# Mutating a minibinder against a cupin 2 barrel protein

The binder covered a two-part surface on its target, a cupin 2 conserved barrel domain protein: a strand near the N-terminus and a neighbouring helical patch bearing both charged and nonpolar side chains. All structures and changes in binding described here were computed, not measured.

Target sequence: MKPSEIINLGNGLEIHFCLDAADTNAQFTLFKCVIHPNAKVPAAHYHDNFDETLYGLKGSLTLSVDDQVVQLGPGDHYFIKRGRVHSFYNNTDETVEILAYANPGVFTSNYFKDILGIISAAGPPDMARLKEVMLQYGLVPVAN

Starting minibinder, 68 residues: RRRPFTDAEIAAGVARSRERLREEYGFTDARLAAARPYEMVGFDPGDLLEVVLQADDHLYIFIYRRPR

Each design was made by mutating the incumbent, the best binder up to that point, and was compared with it. Mutated positions always belong to the binder.

## 1. L59→V and I63→T

In the binder's third strand, L59 lay against target P3 and E5 and formed backbone hydrogen bonds with S4 and I6, while binder I63 touched target K113 and L116. In the model, the mutations appeared to leave the binder far worse at binding. No reliable pose emerged, and the starting design stayed. The shorter side chains may have covered the target too poorly, although their effects were not separated.

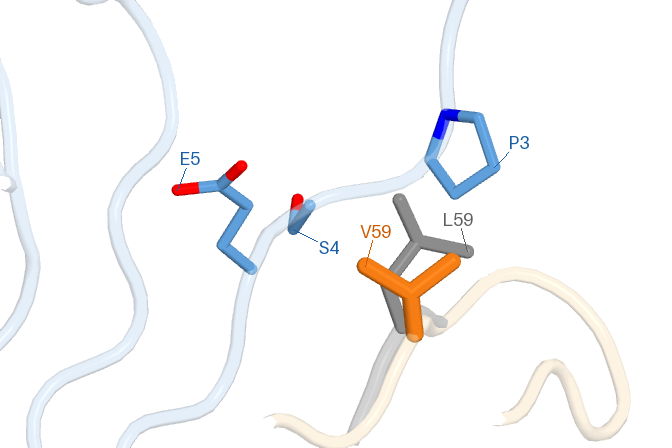
L59→V beside target P3, S4 and E5, with the old side chain gray, the new one orange and target residues blue. These views use one predicted model apiece and draw its polar contacts as dashes; the text follows the consensus of the predictions, so the two can differ.

## 2. F43→R and L48→Y

Loop residue F43 had no consistent target contact, and L48, in the second strand, rested on target G117. This design was predicted to bind more tightly and became the incumbent. R43 formed a salt bridge with target D114 and touched N110 and K113, while Y48 stayed on target G117. Binder I61 also gained contact with target K113, and binder E50 came near the like-charged target E5. Either the new charge pair or the broader tyrosine ring could have supplied the gain.

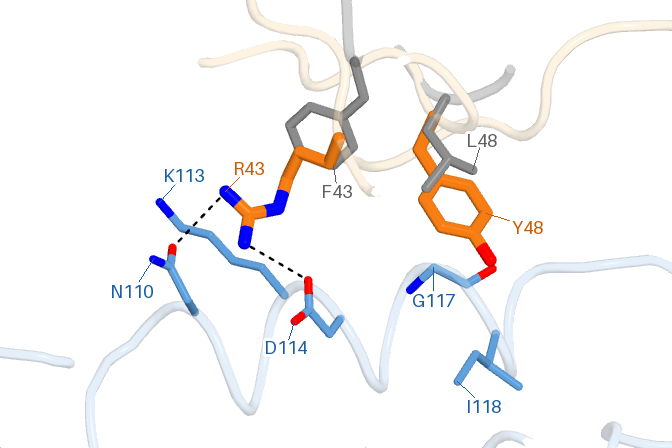
F43→R and L48→Y with target N110, K113, D114, G117 and I118.

## 3. Q54→E and I61→K

Second-strand Q54 only grazed target P3. Third-strand I61 sat among target E5, I6, I7 and K113, its backbone hydrogen-bonded to I6. The pair seemed to hurt predicted binding severely and was dropped. The binder could not be placed with confidence, plausibly because lysine brought a positive charge into a partly nonpolar site beside target K113.

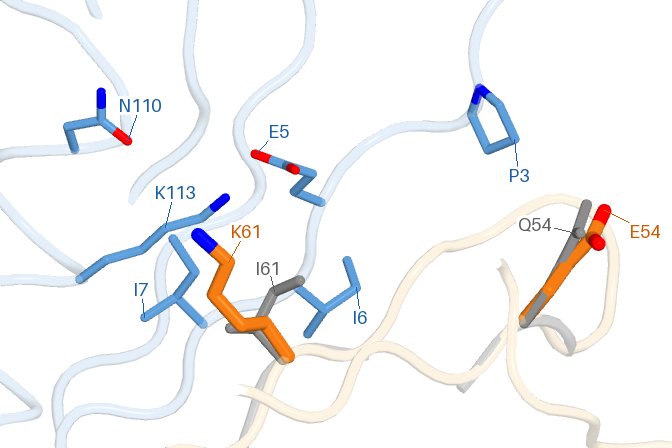
I61→K and Q54→E, laid onto the earlier design's pose, with target P3, E5, I6, I7 and K113.

## 4. E24→Q and F27→L

E24, in the first helix, hydrogen-bonded to target N8, whereas loop residue F27 had no regular partner on the target. Predicted affinity improved greatly, and both mutations were carried forward. Q24 lay against target N8, and L27 made no lasting contact. Binder Y25 exchanged its contact with target I6 for hydrogen bonds to N8 and E14. Binder Y38 gained a hydrogen bond to the target N110 backbone, while binder R43 left target N110 and K113. Removing a negative charge may have helped the helix settle near acidic target E14, but L27 could also have adjusted the fold.

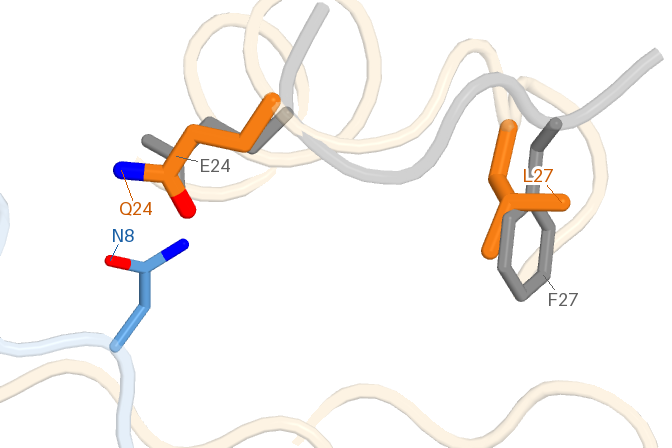
E24→Q and F27→L with target N8.

## 5. T28→D and Y60→W

Loop residue T28 made no stable target contact, and third-strand Y60 leaned on target I6. The computed verdict was strongly detrimental, so the incumbent stood. W60 still touched target I6, now joined by binder I61, but binder Y38 lost its contacts with target N110, K113 and D114. The larger ring or the new charge may have disturbed the binder's seating on the helical patch.

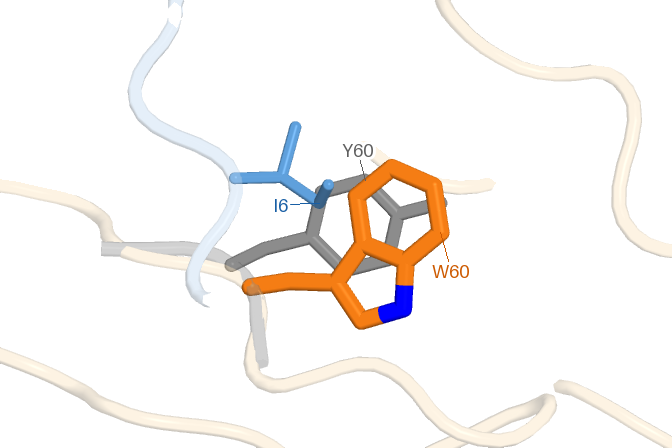
Y60→W beside target I6.

## 6. R31→E and H58→A

First-strand R31 had no persistent target contact, while third-strand H58 touched target I6. Together the mutations made predicted binding much weaker and were discarded. No dependable pose was found. Reversing a charge could have unsettled the binder's fold, or removing the histidine ring could have cost packing.

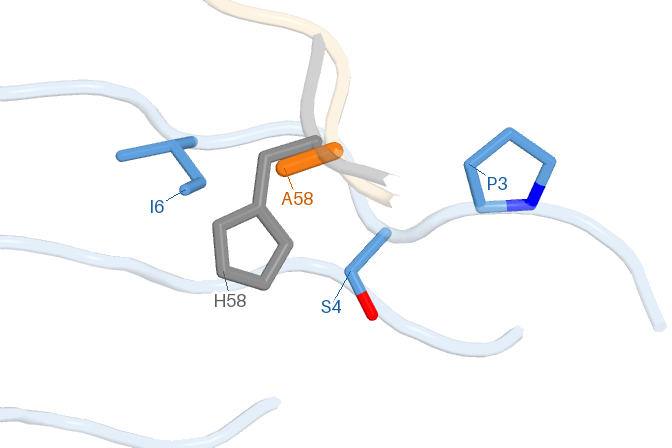
H58→A with target P3, S4 and I6.

## 7. R43→Y and I61→N

Loop residue R43 no longer held a consistent target contact, whereas I61 lay against target E5, I7 and K113 and paired with the I6 backbone. The modelled design appeared far worse at binding and was not kept. Its placement was uncertain. Polar asparagine was probably a poor substitute for isoleucine beside target I7, although Y43 may have contributed.

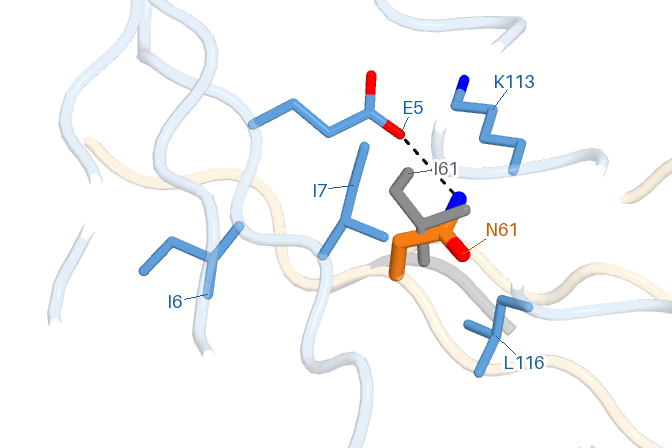
I61→N among target E5, I6, I7, K113 and L116.

## 8. P4→R and H58→A

Binder P4 lay in a loop without regular target contact, and H58 rested against target I6. Predicted binding was on par with the incumbent, which was retained. A58 still reached target I6, although binder D57 lost its backbone hydrogen bond to target S4. The histidine ring therefore seemed dispensable here, which pointed to R31→E, alone or in combination, as the liability in design 6.

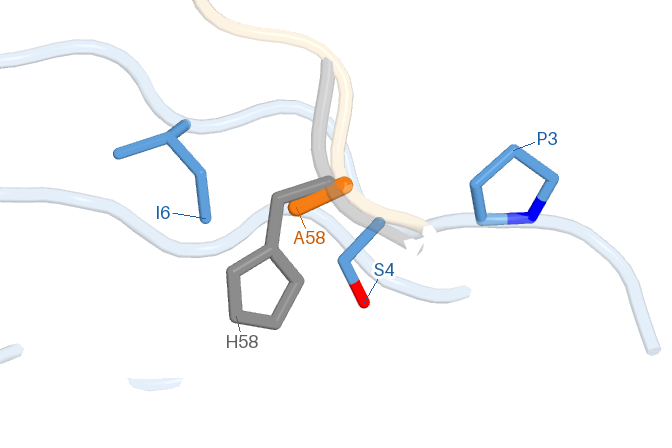
H58→A beside target P3, S4 and I6.

## 9. R16→A and Q54→R

First-helix R16 brushed target S120, and second-strand Q54 had no lasting contact. The pair seemed neutral for computed binding and was not adopted. A16 lost the light contact, while R54 just reached target P3. Both positions were probably too peripheral for these changes to matter.

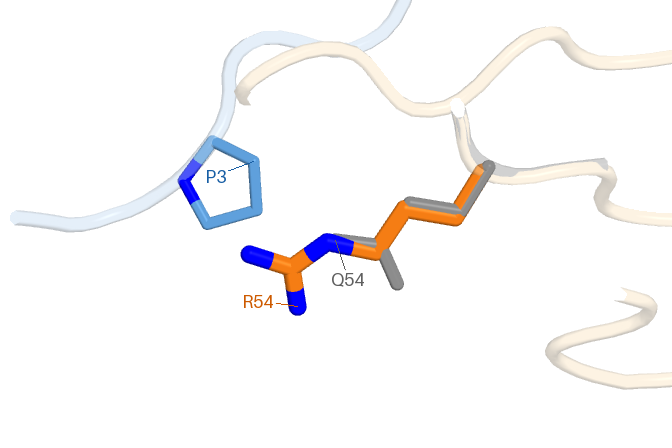
Q54→R beside target P3.

## 10. R16→V and I61→A

R16 skimmed target S120, while I61 occupied its site among target E5, I7 and K113. Predicted affinity fell sharply, leaving the incumbent in place. No convincing pose remained. Because position 16 had tolerated alanine, the likelier cause was the loss of nonpolar bulk at position 61.

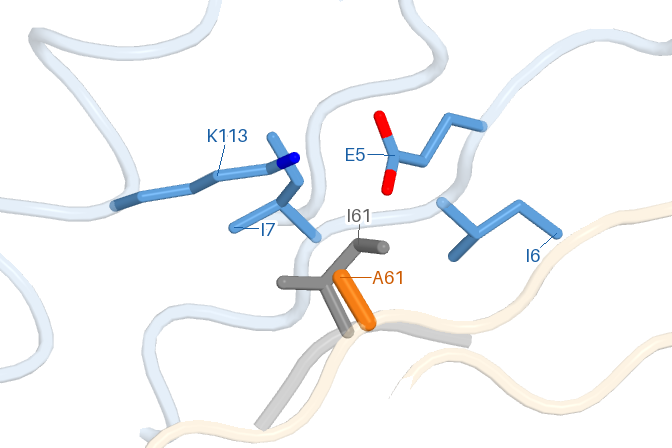
I61→A with target E5, I6, I7 and K113.

## 11. R20→N and D44→E

First-helix R20 made marginal contact with target S120, and loop residue D44 formed a salt bridge with target R129. The mutations were computed to be inconsequential and were not retained. Neither new residue held a target contact, and binder R43 came near the like-charged target R129. The salt bridge apparently contributed little, as is common for charge pairs exposed to water.

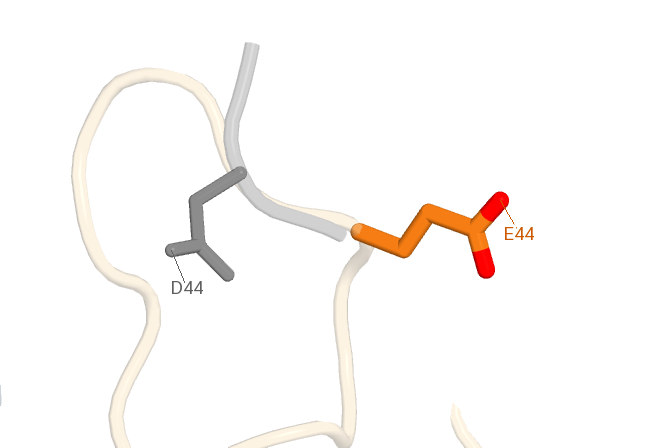
D44→E, with the old binder laid onto the new pose and no target residue close enough to draw.

## 12. Q24→L and M40→L

Q24 touched target N8, and loop residue M40 spanned target D114, G117 and I118. The mutations made no appreciable difference to predicted binding, and the incumbent remained. L24 still met target N8, while L40 retained target D114 and I118 but not G117. Position 24 thus seemed not to need a polar group, and leucine appeared an adequate nonpolar replacement for methionine.

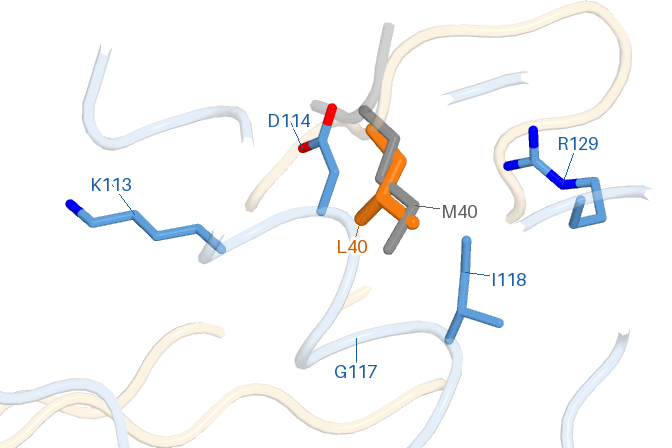
M40→L with target K113, D114, G117, I118 and R129.

## 13. L59→Y and Y60→F

L59 contacted target P3 and E5 along the paired strands, and its neighbour Y60 touched target I6. In the model, this design appeared much worse at binding and was set aside. It had no well-defined pose. Tyrosine may have fitted poorly at position 59, where smaller valine had also accompanied a loss, but the missing hydroxyl at position 60 could have mattered too.

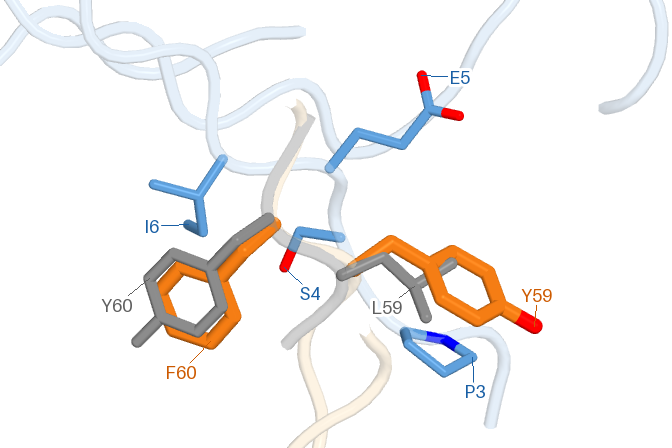
L59→Y and Y60→F with target P3, S4, E5 and I6.

## 14. Y25→H and Y60→H

First-helix Y25 hydrogen-bonded to target N8 and E14, while Y60 covered target I6. The design was predicted to bind far more loosely than the incumbent and was rejected. No trustworthy pose was obtained. Histidine, shorter and more polar than tyrosine, may have failed to reach the hydrogen-bond partners or offered target I6 a poorer surface.

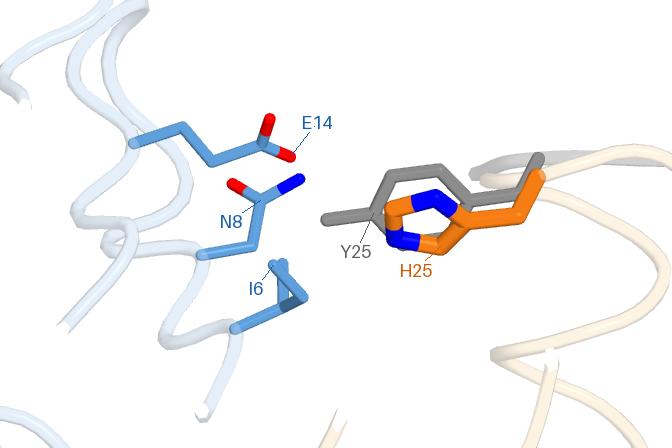
Y25→H, laid onto the earlier design's pose, with target I6, N8 and E14.

## 15. Q24→A and M40→Y

Q24 lay against target N8, and M40 against target D114, G117 and I118. The pair seemed to harm modelled binding greatly and was dropped. The pose shifted, and neither new residue kept a stable contact. Binder Y38 lost target N110, K113 and D114, although binder E50 gained packing against K113. Since leucine had been tolerated at both positions, alanine may have been too short or tyrosine too bulky.

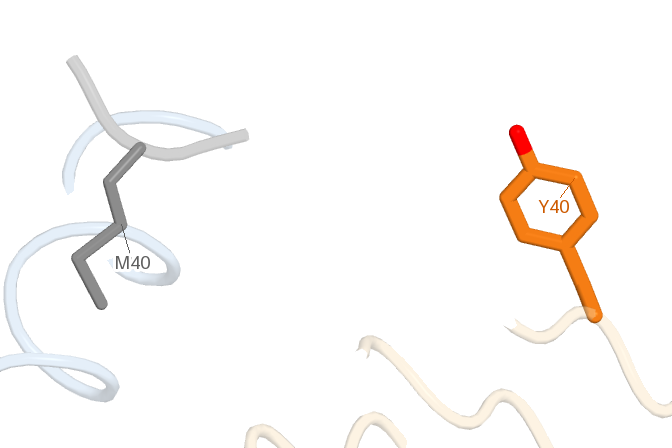
M40→Y, with the old binder laid onto the new pose and no target residue near enough to draw.

## 16. G42→Y and I61→V

Loop residue G42 lightly touched target R129 and E132, and I61 contacted target E5, I7 and K113. Predicted affinity was greatly reduced, and the incumbent was kept. V61 preserved those contacts and the backbone bond to target I6, while Y42 made no consistent contact. Binder R43 gained a salt bridge with target D114 and binder E50 pressed against target K113, but binder Y38 again lost its hold on the helical patch. Replacing flexible glycine may have distorted the loop following Y38, though valine's smaller size could also have contributed.

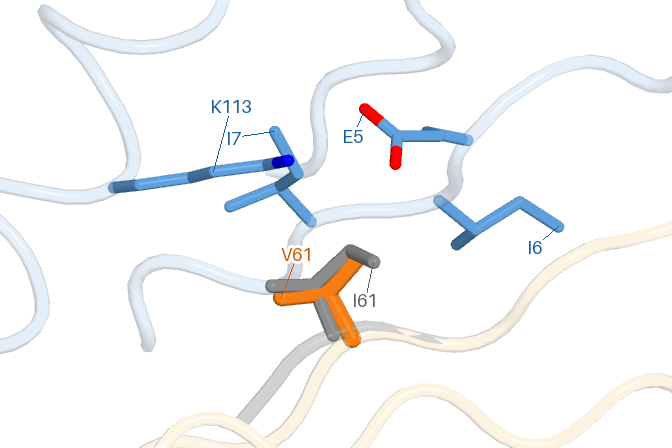
I61→V among target E5, I6, I7 and K113.

## The final design and what the predictions favored

Design 4 was the best overall. It carried E24→Q, F27→L, F43→R and L48→Y, had a confidently modelled interface, and was predicted to bind far better than the starting binder.

Final sequence: RRRPFTDAEIAAGVARSRERLREQYGLTDARLAAARPYEMVGRDPGDYLEVVLQADDHLYIFIYRRPR

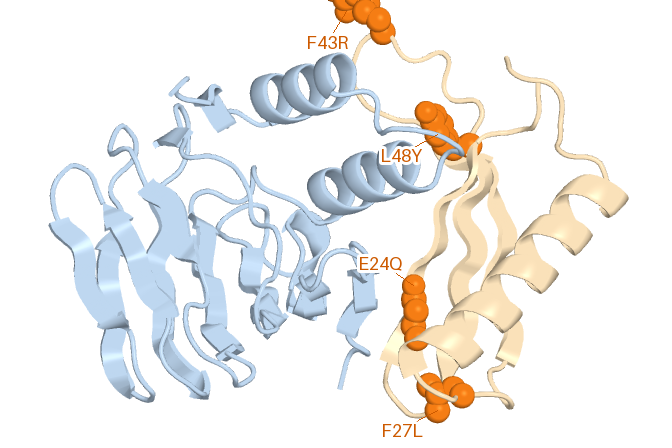
The whole final complex, with the target pale blue, the binder pale orange and side chains that differ from the start as orange spheres.

The predictions favored a binder strand paired with the backbone of target S4 and I6, carrying leucine at 59, tyrosine at 60 and isoleucines at 61 and 63. Every design that altered these residues fared far worse, including those with a charged, polar or smaller side chain at 61, although no mutation was tested alone.

Near target N8 and E14, the predictions favored a hydrogen-bonding tyrosine at binder position 25 and an uncharged, medium-sized residue, glutamine or leucine, at 24. On the helical patch, they favored binder Y38 bonded to target N110 and D114, with methionine or leucine at binder position 40 against target I118. Binder positions 4, 16, 20, 44, 54 and 58 each tolerated a substitution. The changes to avoid were those that remodelled the paired strand or pulled Y38 off the target and, more tentatively, bulky rings at 40 or 42 and new negative charges at 28 or 31.